Client: The target is a YgiT-type zinc finger protein from Eubacteriales: MFCDYCGRDTPCASVLRDRAVTIHGVRIPIQYKTHICGCCGEEIFDEAVETKIMQIAQEQYRKKKSILPAERLRKYMKENGLSPEEMAQKAECAVGEIIAASTGRLLDTNTDAKIKKAVGQ

The starting design is a 94-residue minibinder: SMAEDFYNRIQRVVEALEGYHERLEAAVAETGSPELDWQARLVFKAIAILKLIAEQLDQAENDEDVYLVFADNKTDPEGMNRILDGLEEVVARN

A model of the two together, with the target as the first chain:
């Protein structure tokens, strides 16, 4: 694998490492597989590993905080004929927060709670 | 806010680095230079990491969250400013 510290392809070893990711002030511990350079001992950069870490962290945040799924919010708005503006009034939050929630962006727990209350969840 | 200021600065640096990375990739394709290839990989790594940090900063609710995000990345606001200063200098010279 290419080691960006050594500037060349080097032998590497697969290892498990620990990292933390902070999402809306919640620190999420992550264990992940990665590679260590056999020449310098540094962790080899891999964009796919970094993307996977973020995906795992986001899934753990959603589960830990019971975040309302975006599809449930979209379904509720469609069934009740609510525009994003009308949904924002109902939930007592910003229109931008409704748009974010309905498109799958992670919300803080306070905003999520307001939306859940508004949809009867 | 600290989060908004860092988010905006990081996004500007990412945009500049993406331009530099594109020029490096073109030069590598033309020359096959291993030195330029190494530089292109370092710039790509910087872009990827900064984008992930910016995503976390966009979700920060206060200054304490910013410190937590930076600590997860083994730095702090002063360290991040030094990193961004250095990256801006690299782009300006190239």
């Amino acid at each position: 694998m290419f080691c960006d510290y050594c500037g060349r392809d080097t032998p590497c070893a697969s290892v498990l490492r620990d990292r933390a990711v902070t999402i809306h002030g919640v620190r999420i511990p992550i264990q992940y597989k990665t590679h260590i350079c056999g020449c310098c001992g540094e962790e080899i950069f891999d964009e796919a590993v970094e993307t996977k870490i973020m995906q795992i962290a986001q899934e753990q945040y959603r589960k830990k905080k019971s975040i309302l799924p975006a599809e449930r919010l979209r379904k509720y708005m469609k069934e009740n004929g609510l525009s994003p503006e009308e949904m924002a009034q109902k939930a007592e939050c910003a229109v931008g927060e409704i748009i974010a929630a309905s498109t799958g962006r992670l919300l803080d727990t306070n905003t999520d709670a307001k939306i859940k209350k508004a949809v009867g969840q | 806010s600290m989060a908004e200021d860092f988010y905006n600065r990081i996004q500007r640096v990412v945009e500049a680095l993406e331009g530099y990375h594109e020029r490096l990739e073109a030069a590598v394709a033309e020359t096959g230079s291993p030195e330029l290839d190494w530089q292109a990989r370092l710039v790509f790594k910087a872009i990827a990491i900064l984008k992930l940090i910016a995503e976390q900063l966009d979700q920060a609710e206060n200054d304490e969250d910013v410190y937590l995000v930076f600590a997860d990345n083994k730095t702090d606001p002063e360290g991040m400013n030094r990193i961004l200063d250095g990256l801006e200098e690299v782009v300006a010279r190239n």

Where do they meet?

Consultant: The binder's second helix does most of the work. It runs from the target's Phe2 and Asp4, past target Phe45 and a helix bearing Glu47, Glu50, Met54 and Gln58, to target His24 and Arg105. The binder's third helix lies against the target strand around Thr22. All structures and outcomes here are computed predictions, and none is confirmed by experiment.

Client: What happens with Lys45→Leu, in the binder's second helix?

Consultant: It is strongly disfavored by the calculation. Binder Lys45 forms a salt bridge with target Asp4, donates a hydrogen bond to target Tyr5 and rests against target Phe45. With leucine, no reliable binding arrangement emerges. Leucine can make neither polar interaction, which suggests that the charged tip matters here.

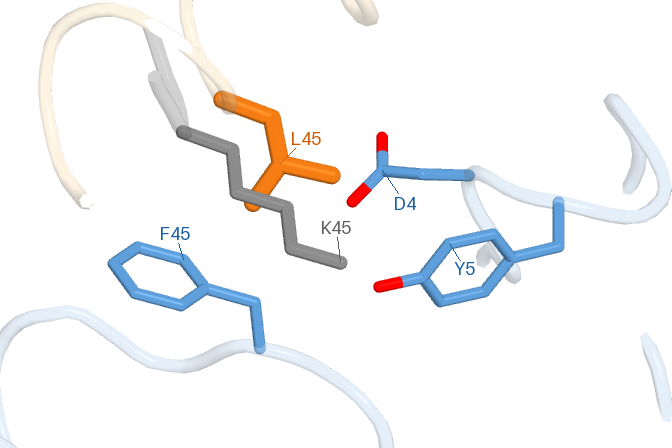
Lys45→Leu near target Asp4, Tyr5 and Phe45, with the old side chain gray, the new one orange and target residues blue. Here and below, any dashes link polar atoms that lie close in one sampled model; the text follows the consensus of the predictions, so the two can differ.

Client: And Glu61→Tyr, in the loop after that helix?

Consultant: That variant is predicted to bind worse. Glutamate hydrogen-bonds to target His24, though it sits near the like-charged target Asp108. Tyrosine lies against both and bonds to the Asp108 backbone, but the His24 hydrogen bond goes, as does one from binder Gln56 to the target Thr22 backbone. A bulky neutral ring may suit this loop less than an acid does.

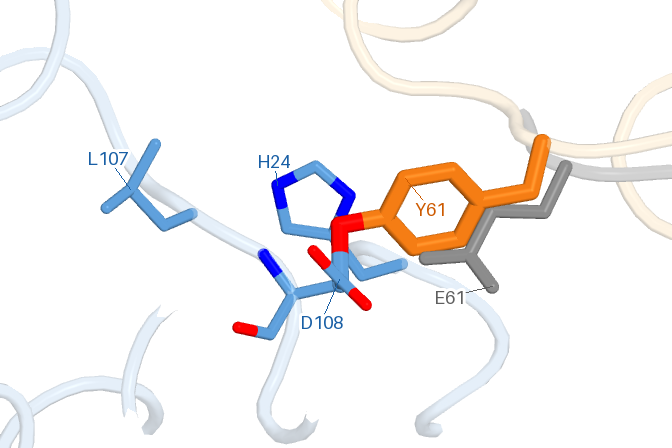
Glu61→Tyr beside target His24, Leu107 and Asp108.

Client: How does Leu52→Glu fare, in the second helix?

Consultant: It is predicted to diminish binding sharply. Leucine nestles against target Glu50 and Met54, while the glutamate variant cannot be placed with confidence. The likely cause is a lost hydrophobic contact combined with a negative charge beside Glu50.

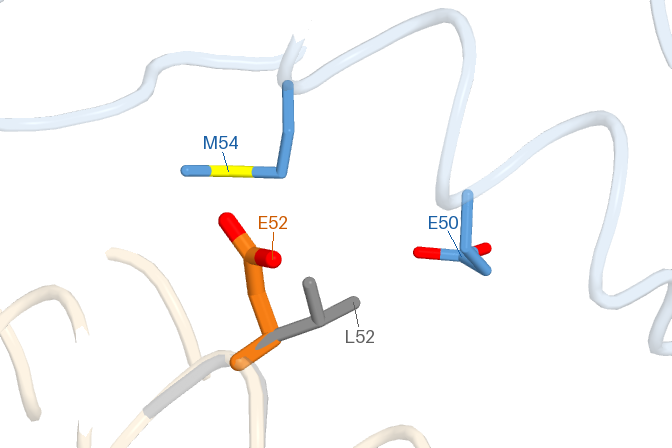
Leu52→Glu, laid onto the earlier design's pose, with target Glu50 and Met54.

Client: What about Leu68→Ile, in the third helix?

Consultant: This is predicted to be very harmful, so the starting design remains the current lead. Leucine rests on target Thr22, and with isoleucine the binder's position becomes uncertain. Branching next to the backbone might fit poorly here, but the contacts do not explain so large an effect.

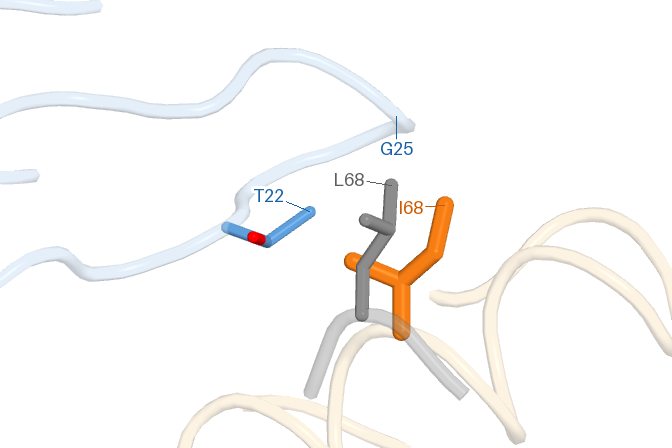
Leu68→Ile near target Thr22 and Gly25.

Client: What does Ala48→Phe do, midway along the second helix?

Consultant: It is predicted to boost binding, and the variant becomes the current lead. Alanine reaches only target Phe45. Phenylalanine also covers target Glu47 and Glu50, and binder Ile49 comes into contact with Glu50. The larger side chain probably fills empty space, since even glutamates offer carbon stems to pack against.

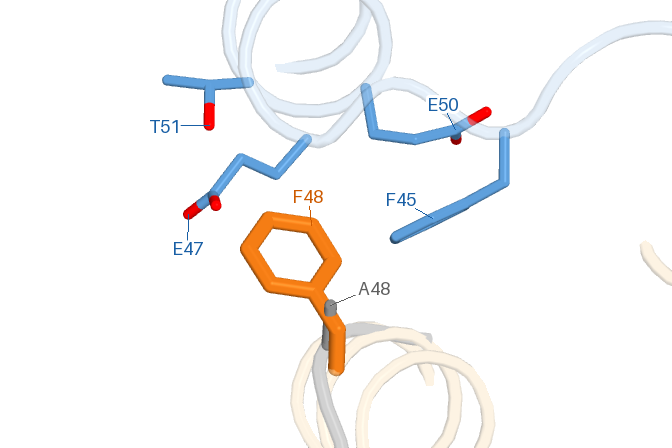
Ala48→Phe among target Phe45, Glu47, Glu50 and Thr51.

Client: With Phe48 in place, what about Asn81→Glu in the fourth helix?

Consultant: Predicted binding is about the same, and the change is not kept. Neither residue makes a consistent contact with the target, so this trial says little about the interface.

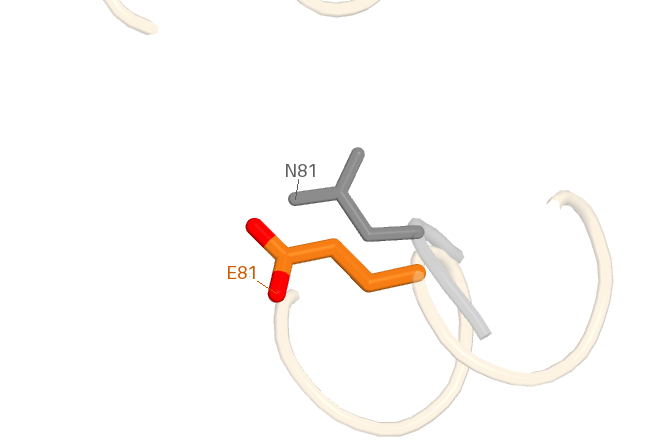
Asn81→Glu, with no target residue close enough to be drawn.

Client: And Asp65→Asn, in the third helix?

Consultant: It is predicted to be harmless but brings no gain, so aspartate stays. Aspartate grazes target His24 and Gly25, and asparagine only Gly25. The charge seems to matter little at this edge.

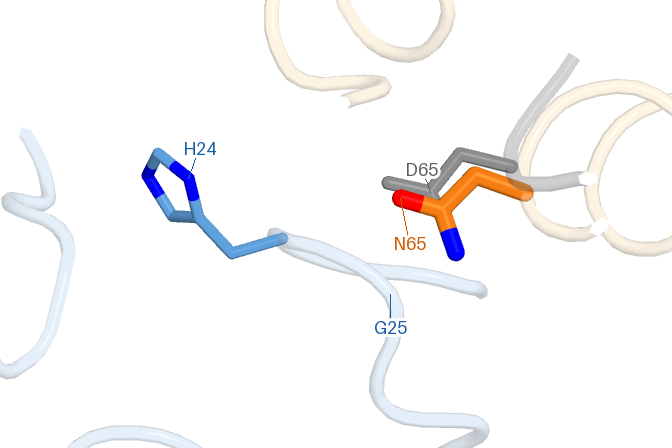
Asp65→Asn beside target His24 and Gly25.

Client: Back in the second helix, how does Phe44→Tyr do?

Consultant: The calculation has no real preference. Tyrosine keeps the ring contacts with target Phe45 and Glu47 and adds a hydrogen bond to Glu47. Such a bond may merely replace one that each group makes with water.

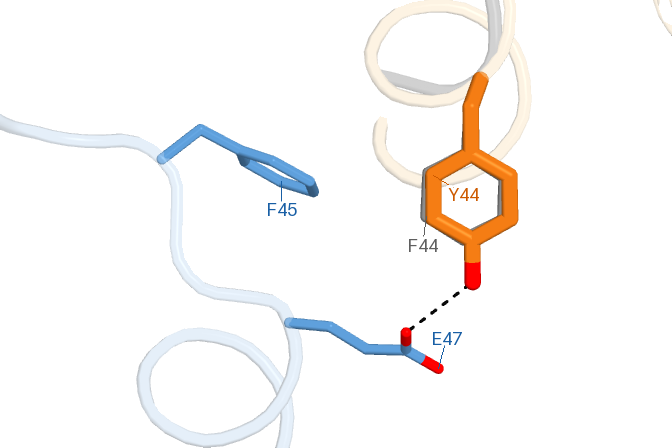
Phe44→Tyr against target Phe45 and Glu47.

Client: And Phe44→His?

Consultant: That is predicted to be neutral too, and the current lead keeps Phe44. Histidine loses touch with target Phe45, but stays against target Glu47 and hydrogen-bonds to it. The position appears to accept rings of differing polarity.

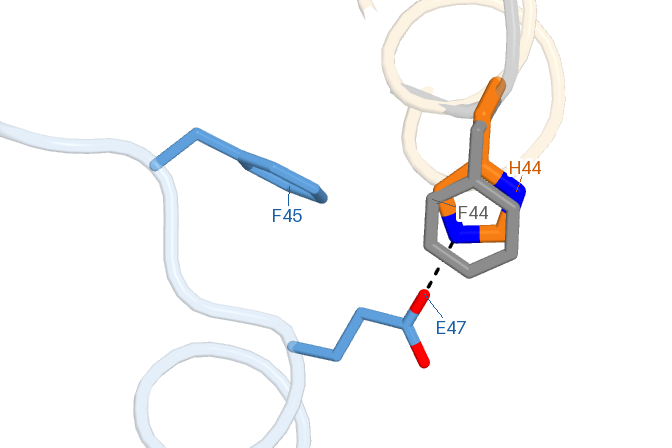
Phe44→His with target Phe45 and Glu47.

Client: What does Glu61→Tyr do now that the binder carries Phe48?

Consultant: It is again disfavored by the calculation and is dropped. In this design glutamate shows only its proximity to the negative target Asp108, whereas tyrosine packs against target His24 and Asp108. These contacts do not explain the loss, but they show that added packing need not improve a prediction.

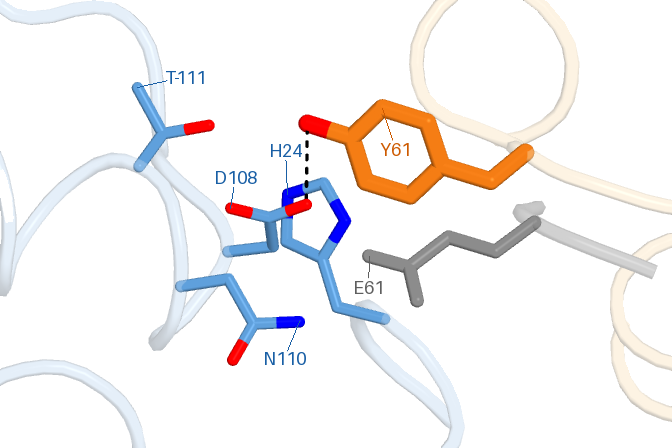
Glu61→Tyr near target His24, Asp108, Asn110 and Thr111.

Client: How about Leu42→Lys, early in the second helix?

Consultant: Predicted binding hardly moves, so leucine stays. Leucine lies against target Asp4, while lysine only brushes it and forms no salt bridge despite the opposite charge. Binder Trp38 gains packing with Asp4 and binder Lys45 gains a hydrogen bond to target Tyr5, which may compensate.

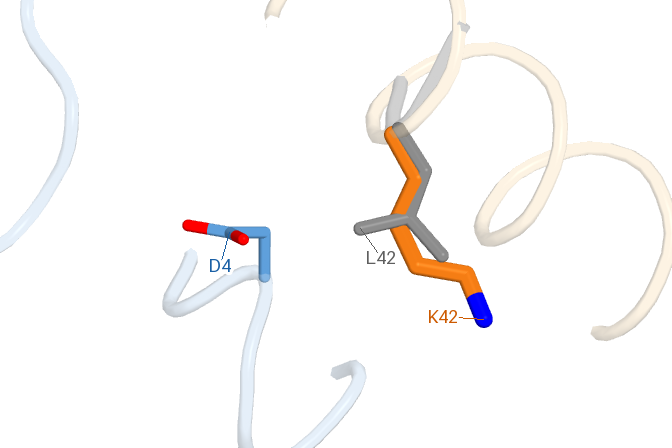
Leu42→Lys beside target Asp4.

Client: What comes of Gln59→Tyr, at the far end of that helix?

Consultant: It is favored by the calculation and joins Phe48 in the current lead. Glutamine touches only target His24, to which its backbone also hydrogen-bonds. Tyrosine keeps those interactions, packs against target Ile23, Arg105 and Leu106, and hydrogen-bonds to target Gln58. A ring with a polar tip seems well matched to this partly greasy, partly polar pocket.

Nearby, binder Leu52 gains contact with target Glu50, and binder Glu55 with target Met54 and Gln58, while binder Gln56 and Val69 let go of target Thr22.

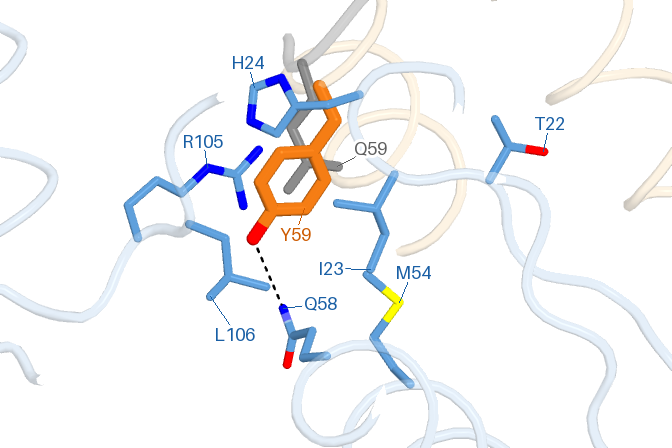
Gln59→Tyr amid target Thr22, Ile23, His24, Met54, Gln58, Arg105 and Leu106.

Client: How does Leu42→Lys behave alongside Tyr59?

Consultant: Once more it is predicted to make little difference, and it is not carried forward. Leucine's packing on target Asp4 gives way to a glancing touch, and binder Trp38 again picks up contact there. A nearby opposite charge does not guarantee a useful pair.

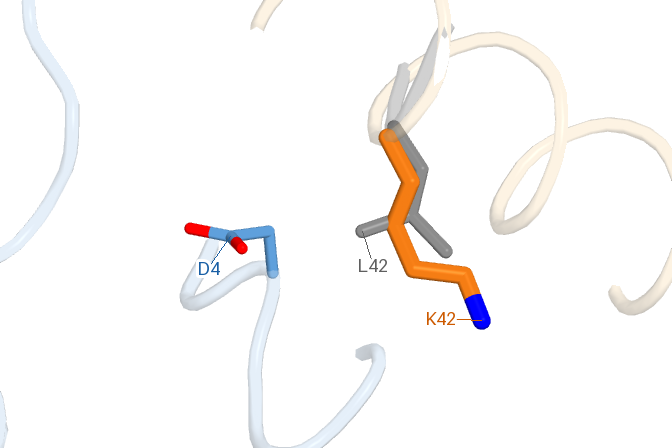
Leu42→Lys and target Asp4.

Client: What about Phe48→Val?

Consultant: It is predicted to be harmless, though the current lead retains phenylalanine. Valine still meets target Phe45 and Glu47 but falls short of target Glu50. In this background, at least, a modest hydrophobic side chain seems sufficient, and an aromatic ring is not required.

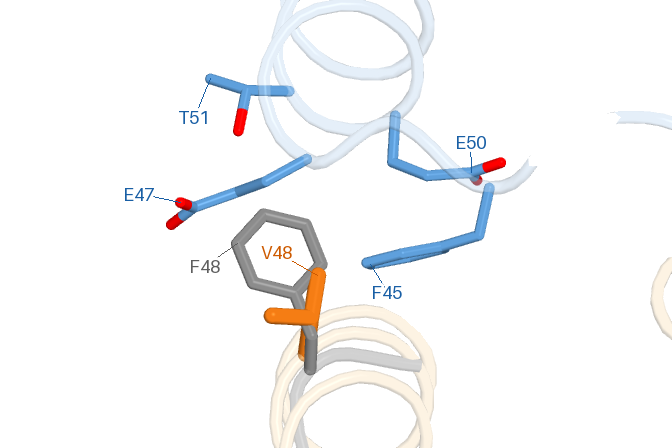
Phe48→Val among target Phe45, Glu47, Glu50 and Thr51.

Client: And Leu68→Ser, in the third helix?

Consultant: The variant is predicted to bind about equally well, and leucine stays. Serine keeps the contact with target Thr22 and adds a hydrogen bond to it, perhaps offsetting its smaller surface. The isoleucine result therefore cannot mean that only leucine works, although that trial uses a binder without Phe48 and Tyr59.

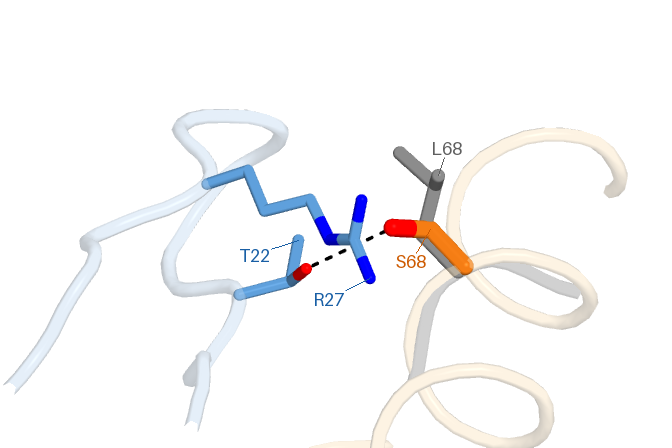
Leu68→Ser near target Thr22 and Arg27.

Client: What happens with Glu61→Asp, in the loop?

Consultant: This change is predicted to be helpful and enters the current lead. Both acids touch target His24 and hydrogen-bond to it, but the shorter aspartate avoids the close approach to target Asp108. Binder Tyr59 also gains a backbone-to-backbone hydrogen bond with His24 and a bond to the backbone of target Leu106. Less repulsion and a better seated tyrosine plausibly both contribute.

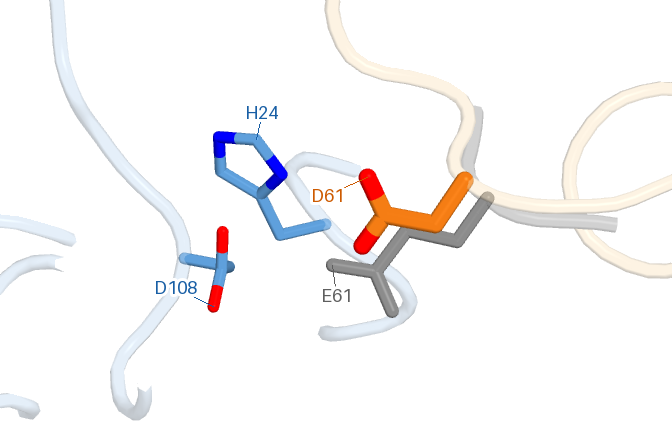
Glu61→Asp with target His24 and Asp108.

Client: How does Tyr59→Glu compare?

Consultant: It is predicted to diminish binding, so tyrosine stays. Glutamate retains packing and a backbone hydrogen bond with target His24, but loses target Ile23, Met54, Gln58, Arg105 and Leu106. Binder Leu52 and Glu55 also lose contacts with the target helix. Glutamate thus resembles the original glutamine, supporting the idea that this pocket rewards tyrosine's bulk and reach.

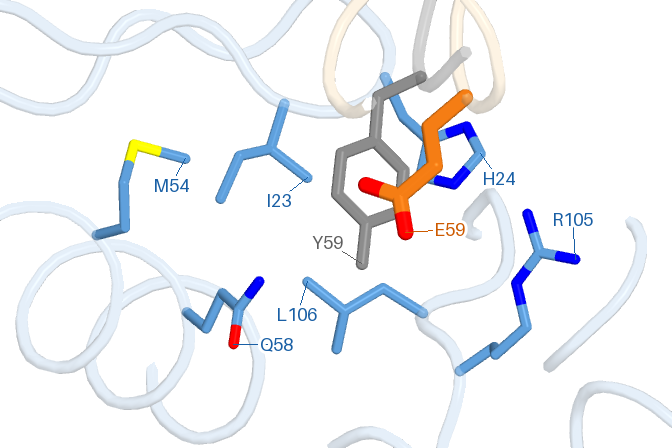
Tyr59→Glu amid target Ile23, His24, Met54, Gln58, Arg105 and Leu106.

Client: And Asp61→Thr?

Consultant: That variant is predicted to bind worse, and aspartate is kept. Threonine only skims target His24, without the hydrogen bond, and binder Tyr59 loses the bonds it gains with Asp61. Avoiding repulsion from target Asp108 is apparently not enough, and the side chain also needs to engage His24.

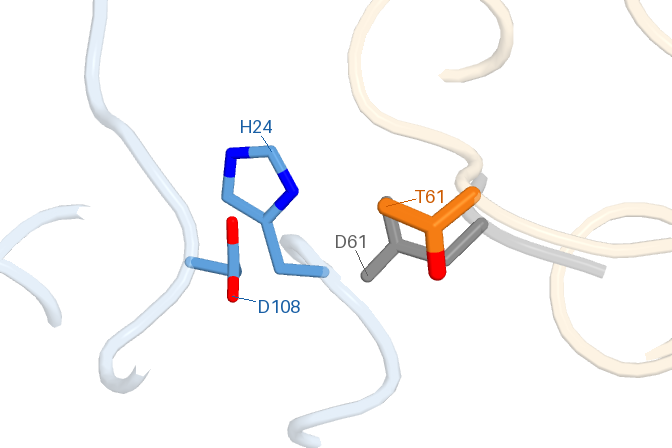
Asp61→Thr beside target His24 and Asp108.

Client: Which design comes out best overall?

Consultant: The one combining Ala48→Phe, Gln59→Tyr and Glu61→Asp. It is predicted to bind far better than the start, with a confidently modelled interface.

Its sequence is: SMAEDFYNRIQRVVEALEGYHERLEAAVAETGSPELDWQARLVFKAIFILKLIAEQLDYADNDEDVYLVFADNKTDPEGMNRILDGLEEVVARN

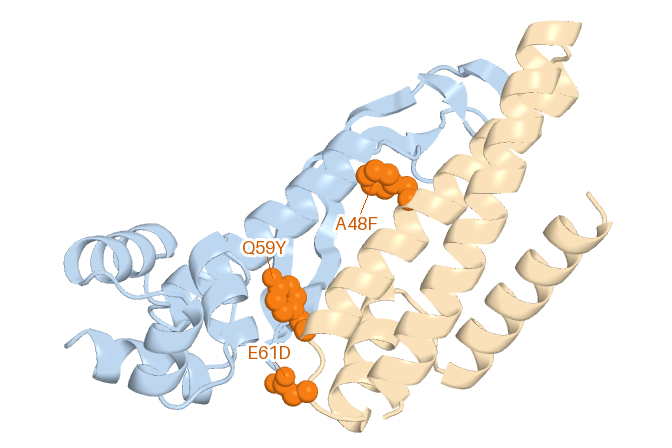
The whole final complex, with the target pale blue, the binder pale orange and the side chains that differ from the start as orange spheres.

Client: So what does this target want from a binder?

Consultant: The predictions favor a helix with lysine at 45 to pair with target Asp4, a hydrophobic residue larger than alanine at 48 against target Phe45 and Glu47, and leucine at 52 against the target helix. Around target His24, they favor tyrosine at binder position 59 to fill the pocket, and a short acid at 61 that bonds to the histidine while staying clear of target Asp108.

Binder Trp38 on target Phe2, binder Asp58 paired with target Arg105, and binder Asp72 bonded to target Thr22 and Arg27 also support the modelled interface, though no trial tests them. Binder positions 42, 44, 65 and 81 tolerate the changes tried without benefit.

The calculation argues against replacing binder Lys45 with leucine, putting an acid at 52 or 59, or using tyrosine or threonine at 61. Position 68 calls for care, since serine is tolerated in one background and isoleucine is strongly disfavored in another. An extra hydrogen bond or opposite charge alone earns little here, and the predicted gains come with side chains whose size and reach match the site.